# Editing a nanobody against a Proteus PEP-utilizing enzyme

How does a binder grip a surface where small residues leave the backbone exposed, with greasy and charged side chains close by? Peptide groups need well-placed hydrogen-bond partners to replace water, while nonpolar patches need a close fit. This site on a PEP-utilizing enzyme from Proteus posed both problems. All structures and binding outcomes here were computed, not measured.

Target sequence: MPNSINTNEHQLKGLAGSAGIIEGEVYLVHGPENFAEFPQNAILVARTTNPAWTALFYRASGIITESGGPLSHGAVTARELGLPAIMGVRNVLNILKNGQRVKVDGQKGVIEILS

Starting nanobody: QVQLVESGGGLVQAGGSLRLSCAVSGRTDSIGFVGWFRQAPGKEREFVAGITERTSAIYVADSAKGRFTISRDNAKNSVYLQMDSLKPEDTALYYCAASESVFYEDIQNPAAMDYWGQGTQVTVSS

Structure prediction before any mutation:
Amino acid sequence: MPNSINTNEHQLKGLAGSAGIIEGEVYLVHGPENFAEFPQNAILVARTTNPAWTALFYRASGIITESGGPLSHGAVTARELGLPAIMGVRNVLNILKNGQRVKVDGQKGVIEILS
Amino acid sequence: QVQLVESGGGLVQAGGSLRLSCAVSGRTDSIGFVGWFRQAPGKEREFVAGITERTSAIYVADSAKGRFTISRDNAKNSVYLQMDSLKPEDTALYYCAASESVFYEDIQNPAAMDYWGQGTQVTVSS
């Protein structure tokens, strides 16, 4: 399917959660049913996170959430683990798809969709 | 014991490029982060750019963003700093450093680094 979005402007914005820049493949996690299949070093995309999800952070290379901000558990945990993270990205679970490559800039709060 | 050996420094005209290399050897299994720091005459040592070992997440200081690129070659156990669009203000002694910690507050702090190289001089003439 051809890319119908202008590649120079295909960006999503959120709140900076944890600085750093990473490229990786998106994996959407809607709940515990997705934990076992979460790929090593994937970009974790979820509505929110909580302490039960901490095990996924050890496998993730970056974090994107629909809710929360810089002081959320997800953002604090990401900073402790050296993971770039962006919080508060409205509707991200409906915009991103499993397997898409993205570039996450956790300091700027910008996601660039690469493929 | 971890050893870090920098190379690639030199004299270059403003606008030019240099590539610094950091060879990492010894007991490296505990290293979580490798970074470049620099110290200009009369100034304190400051963070330039770094990369995490597990995920290759990249951190770049504002003064270097858009001009410097960090990368890693696992086969050679080396970390590279490609420096483009060099300015006289980039003149400094450049150090490779490594830490076991990947905590955000630690990785940009010279005092939190566990290992240091001896440094390589970069001089940018106008």
């Amino acid at each position: 399917m051809p890319n119908s979005i202008n590649t120079n402007e295909h960006q999503l914005k959120g709140l900076a959660g944890s600085a750093g820049i990473i490229e990786g493949e998106v994996y959407l996690v809607h709940g515990p049913e997705n934990f076992a299949e979460f790929p090593q070093n994937a970009i974790l995309v979820a509505r929110t996170t909580n302490p039960a999800w901490t095990a996924l952070f050890y496998r993730a290379s970056g974090i994107i959430t629909e809710s929360g901000g810089p002081l959320s558990h997800g953002a604090v945990t990401a900073r402790e683990l050296g993971l770039p993270a962006i919080m508060g990205v409205r509707n991200v679970l409906n915009i991103l798809k499993n397997g898409q490559r993205v570039k996450v800039d956790g300091q700027k709060g910008v996601i660039e969709i690469l493929s | 014991q971890v050893q870090l050996v920098e190379s690639g420094g030199g004299l270059v005209q403003a606008g030019g490029s240099l590539r610094l290399s950091c060879a990492v050897s010894g007991r490296t299994d505990s290293i979580g982060f490798v970074g470049w720091f620099r110290q200009a005459p009369g100034k304190e040592r400051e963070f330039v750019a770094g990369i995490t070992e597990r995920t290759s997440a990249i951190y770049v200081a504002d003064s270097a963003k858009g001009r410097f690129t960090i990368s890693r070659d696992n086969a050679k156990n080396s970390v590279y700093l490609q420096m483009d669009s060099l300015k006289p203000e980039d003149t400094a002694l450049y150090y490779c450093a490594a830490s076991e910690s990947v905590f955000y507050e630690d990785i940009q702090n010279p005092a939190a680094m566990d290992y240091w190289g001896q440094g390589t001089q970069v001089t940018v003439s106008s």

Numbering runs sequentially along each chain rather than by an antibody scheme. Each round edited the parent, the best design so far.

## Round 1: R54P/F103L

In the binder's CDR2 loop, Arg54 hydrogen-bonded to target Asn41 and the backbone of target Tyr58 and Ala60. In CDR3, Phe103 rested against target Glu80. Predicted affinity decreased sharply, and the variant had no reliable placement. Proline cannot supply arginine's hydrogen bonds, a plausible cause, although the edits were not separated.

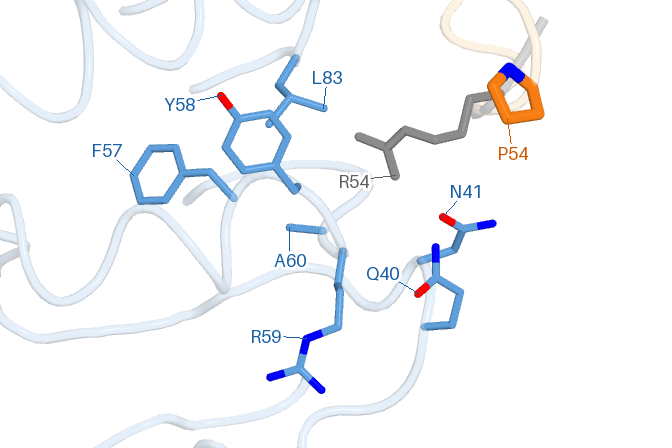
R54P laid onto the parent's pose near target Asn41, Tyr58 and Ala60, with the old side chain gray, the new orange and target residues blue. The close-ups each come from a single predicted structure, whose polar contacts are dashed; some don't hold up in repeat predictions, and the text doesn't count them.

## Round 2: F103S/D106K

Both edits fell in CDR3, where Phe103 lay against target Glu80 and binder Asp106 had no lasting target contact. The variant ranked far higher and became the parent. Ser103 only grazed target Arg79 and Glu80, and binder Lys106 found no steady partner. The contacts do not explain the gain, and neither edit can claim it alone.

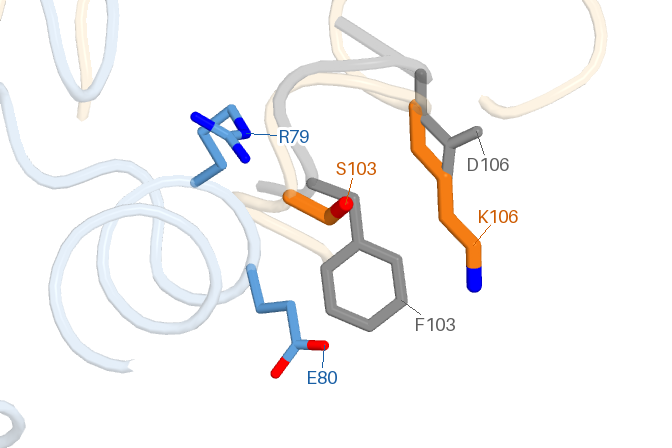
F103S/D106K with target Arg79 and Glu80.

## Round 3: S30N

Ser30, in CDR1, made no consistent contact with the target. The edit was predicted to be harmless but no real help, so the parent stayed. Asn30 was equally unengaged, which probably explains the tie, though a backbone hydrogen bond appeared between binder Val102 and target Gly82.

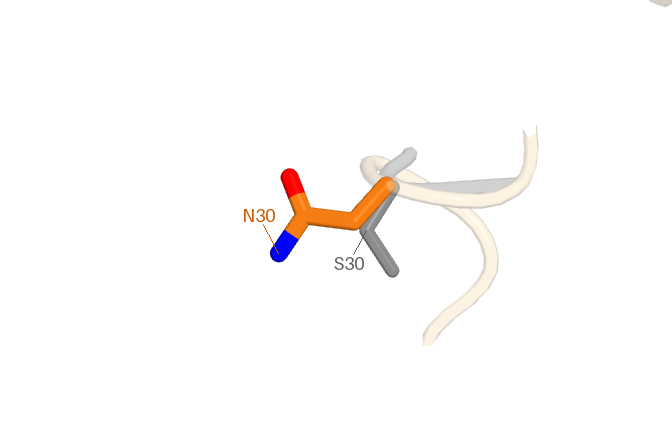
S30N, with no target residue near enough to draw.

## Round 4: S56G/S103T

Ser56 in CDR2 brushed target Ile21 and Ile22, while Ser103 in CDR3 skimmed target Arg79 and Glu80. Predicted affinity increased, and both edits were kept. Binder Gly56 remained peripheral, but Thr103 nestled against target Glu80 and hydrogen-bonded to its backbone. Threonine's extra methyl may have helped seat it, although glycine's flexibility could also have contributed.

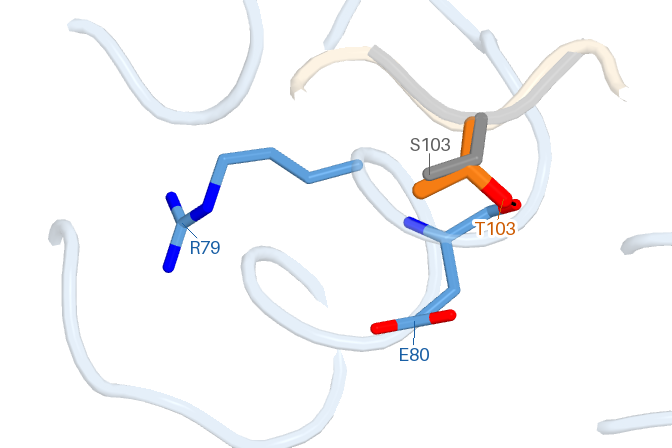
S103T beside target Arg79 and Glu80.

## Round 5: A57Y/I58L

Within CDR2, Ala57 sat against target Pro84, and binder Ile58 shared a backbone hydrogen bond with target Ile21. The pair ranked far lower and gave no trustworthy pose. Tyrosine may have been too large for alanine's space, but leucine's part is unknown.

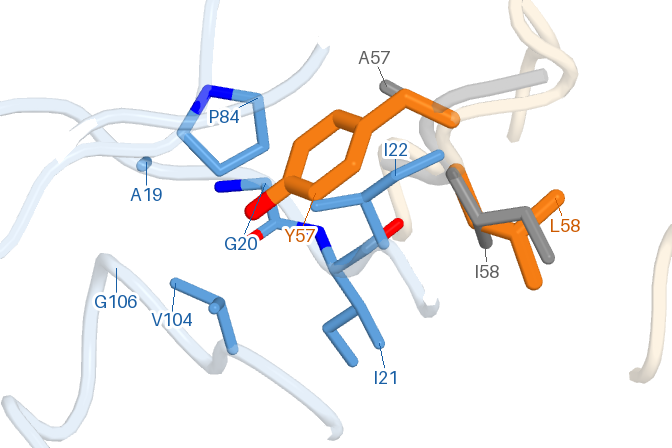
A57Y/I58L overlaid on the parent's pose near target Ile21, Ile22 and Pro84.

## Round 6: R54E/T103R

Binder Arg54 bonded to target Asn41, Tyr58 and Ala60, while binder Thr103 held target Glu80. Replacing both was predicted to be very harmful, and no convincing complex emerged. Glutamate cannot donate hydrogen bonds to backbone carbonyls as arginine can, and losing threonine's fit may have added to the cost.

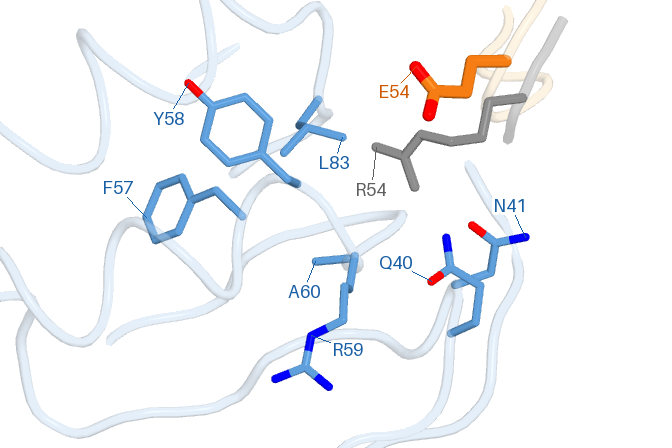
R54E near target Asn41, Tyr58 and Ala60.

## Round 7: Y104V

Tyr104 in CDR3 leaned on target Ala19 and Arg79, pairing backbone to backbone with the latter. Valine was predicted to be helpful and was carried forward. It preserved the bond and packing with target Arg79, while the Ala19 contact disappeared, as did a hydrogen bond from binder Lys65 to target Gln107. Lost contacts hardly explain a gain; perhaps branched valine favored a backbone shape suited to the pairing.

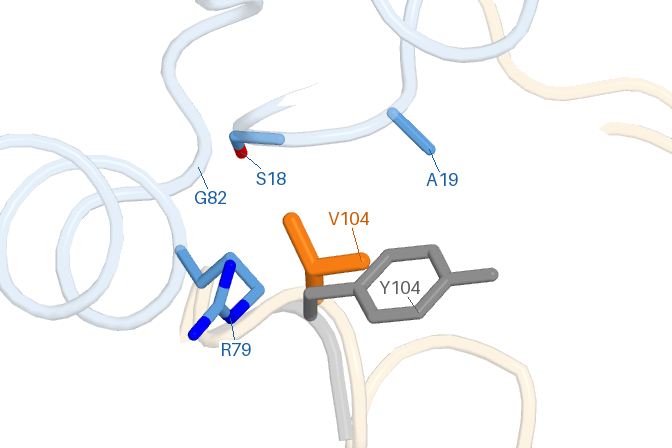
Y104V with target Ala19 and Arg79.

## Round 8: R54K/T55N

Binder Arg54 now also used its own backbone to bond to target Asn41, and neighboring Thr55 touched target Ser61. This variant fell far below the parent in rank. Binder Lys54 kept only the bond to target Tyr58, while binder Asn55 held target Ser61 and added a bond to its backbone. That addition apparently could not offset the reduced network.

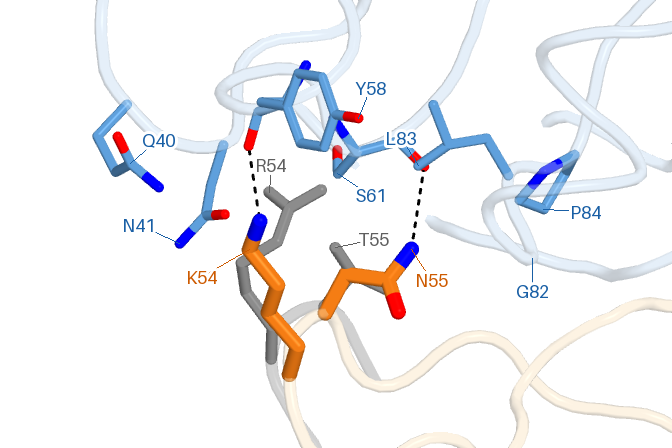
R54K/T55N among target Asn41, Tyr58 and Ser61.

## Round 9: R54K/G56A

In CDR2, Arg54 linked three target residues, and Gly56 lightly touched target Ile21 and Ile22. Predicted affinity decreased. Alanine made the same faint contacts, and lysine again bonded only to the backbone of target Tyr58. Its single amine probably could not span the partners reached by arginine's broad guanidinium group, though alanine may share the blame.

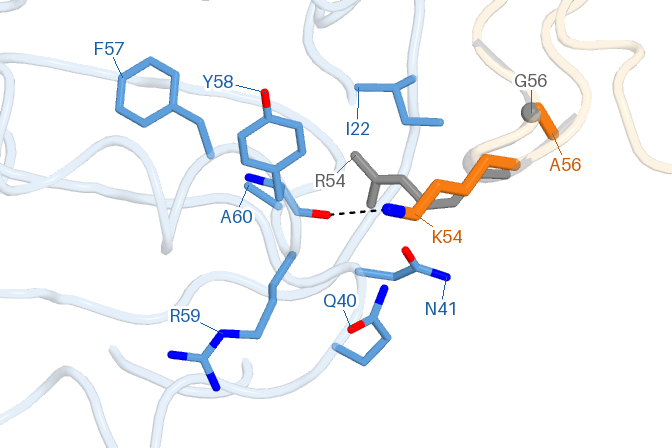
R54K/G56A with target Ile22, Asn41, Tyr58 and Ala60.

## Round 10: R54V

This edit changed only binder Arg54, the partner of target Asn41, Tyr58 and Ala60. The result was a large decrease in predicted affinity. Valine scarcely reached target Asn41 and made none of the hydrogen bonds, suggesting that this position needed both length and polar donors.

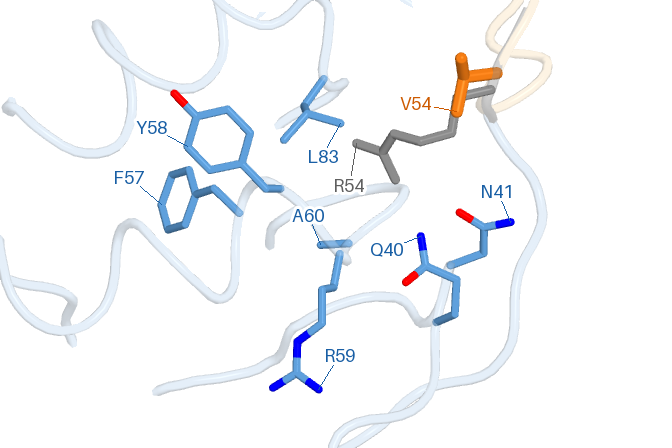
R54V facing target Asn41, Tyr58 and Ala60.

## Round 11: R54L/V104A

Arg54 supplied its CDR2 hydrogen bonds, while Val104 in CDR3 gripped target Arg79. The combination ranked far lower, with no dependable pose. Leucine's nonpolar side chain could account for that, leaving alanine's effect unresolved.

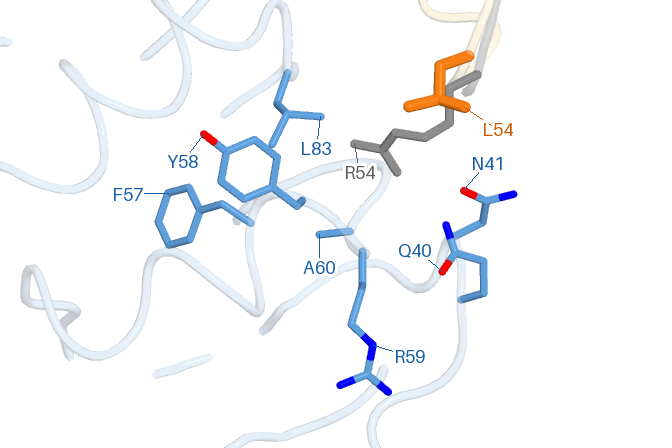
R54L alongside target Asn41, Tyr58 and Ala60.

## Round 12: V102P/V104P

Binder Val102 lay against target Leu81 and Gly82, and binder Val104 against target Arg79; their backbones bonded to those of Gly82 and Arg79, respectively. Together, the prolines were predicted to be strongly harmful. Their packing survived, but both backbone bonds vanished, probably because proline lacks an amide hydrogen and constrains the loop. Binder Tyr59 also lost its bond to target Gly82, and binder Thr103 its packing against target Glu80.

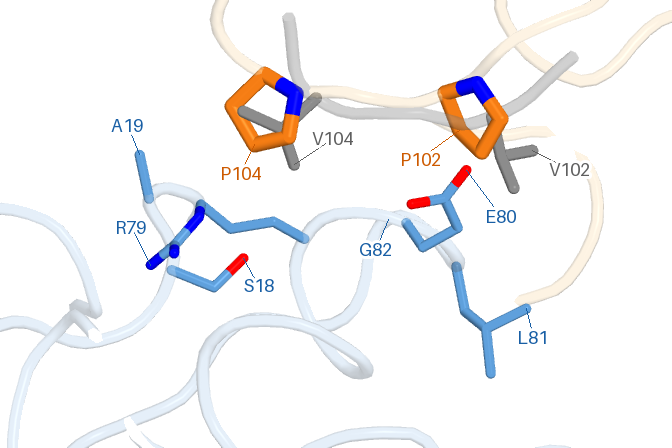
V102P/V104P beside target Arg79, Glu80, Leu81 and Gly82.

## Round 13: T55W/V102H

Thr55 in CDR2 met target Ser61, and Val102 in CDR3 met target Leu81 and Gly82. Predicted affinity dropped steeply, and the binder could not be placed with confidence. Either ring may have crowded a spot that suited a compact residue.

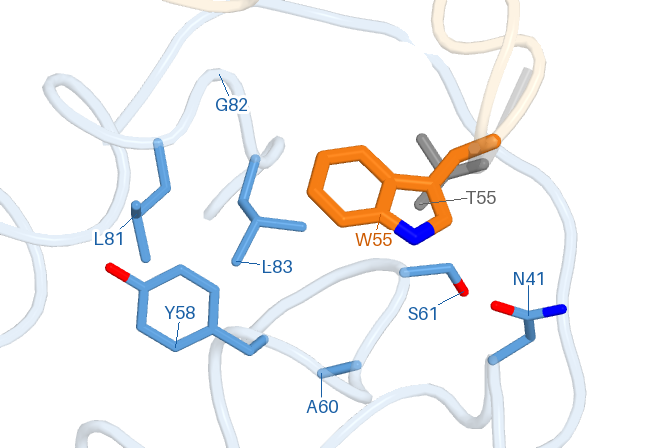
T55W near target Ser61, Gly82 and Leu83.

## Round 14: R54L/G56S

Binder Arg54 held its three target partners, while Gly56 hovered beside target Ile21 and Ile22. The edits ranked far lower and left the pose uncertain. Earlier parents had accommodated serine at position 56, making the loss of arginine the likelier cause.

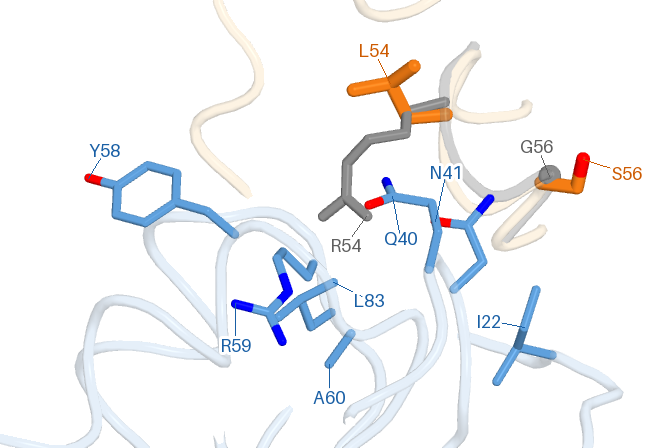
R54L/G56S laid onto the parent's pose near target Ile22, Asn41 and Tyr58.

## Round 15: R54Y/I58M

Along CDR2, Arg54 bonded around target Asn41, and binder Ile58 paired with the backbone of target Ile21. The change was predicted to be very harmful, yielding no credible arrangement. A rigid tyrosine probably could not reproduce arginine's several bonds; methionine's contribution was not isolated.

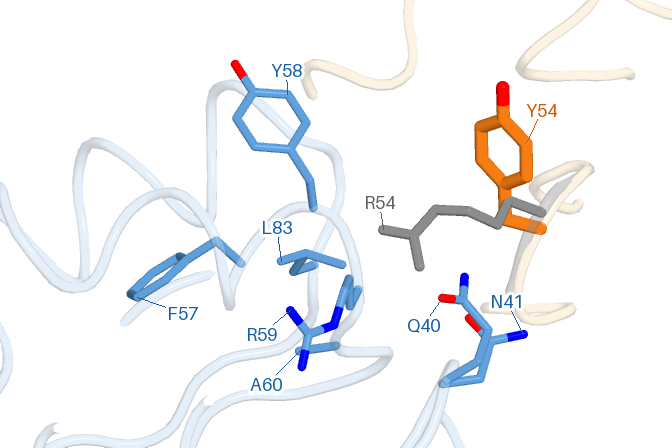
R54Y superimposed on the parent's pose near target Asn41, Tyr58 and Ala60.

## Round 16: Y59R

Tyr59 in CDR2 covered target Ala19 and Gly20 and hydrogen-bonded to the backbone of target Ala19 and Gly82. With arginine, predicted affinity decreased greatly. The new side chain merely brushed target Ala19, Gly20 and Gln107. Binder Ala57 and Ile58 gained packing against target Ile22 and Ile21, respectively, but this apparently could not replace the flat ring and its hydrogen bonds.

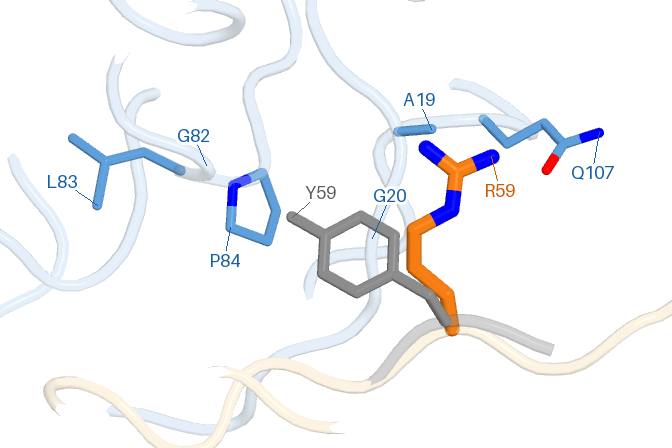
Y59R with target Ala19, Gly20, Gly82 and Gln107.

## What this target wants

The best design came from round 7 and ranked far higher than the start, carrying S56G/F103T/Y104V/D106K.

Final nanobody: QVQLVESGGGLVQAGGSLRLSCAVSGRTDSIGFVGWFRQAPGKEREFVAGITERTGAIYVADSAKGRFTISRDNAKNSVYLQMDSLKPEDTALYYCAASESVTVEKIQNPAAMDYWGQGTQVTVSS

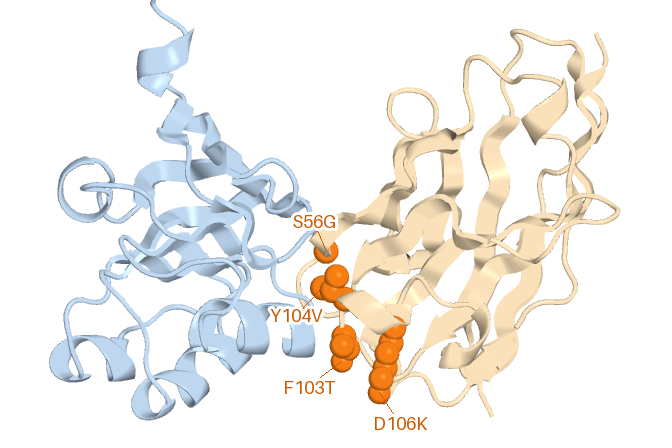
The final complex, with the target pale blue, the binder pale orange and side chains that differ from the start as orange spheres.

The predictions favor a binder that satisfies the target's exposed backbone. In CDR2, that means arginine at 54, reaching target Asn41, Tyr58 and Ala60, and tyrosine at 59, bridging target Ala19 and Gly82. Single edits support both choices. Paired edits suggest, less firmly, keeping binder positions 55 to 57 compact and preserving the backbone bond from binder Ile58 to target Ile21.

In CDR3, the predictions favor small, branched side chains: Val102, Thr103 and Val104, lying along target Arg79 to Gly82. Binder Lys106 arrived in a favorable pair but had no clear interface role. The models argue against replacing binder Arg54 or Tyr59 and, with the caution due to paired edits, against bulky rings at 55, 57 or 102 and prolines where CDR3 pairs with the target's backbone.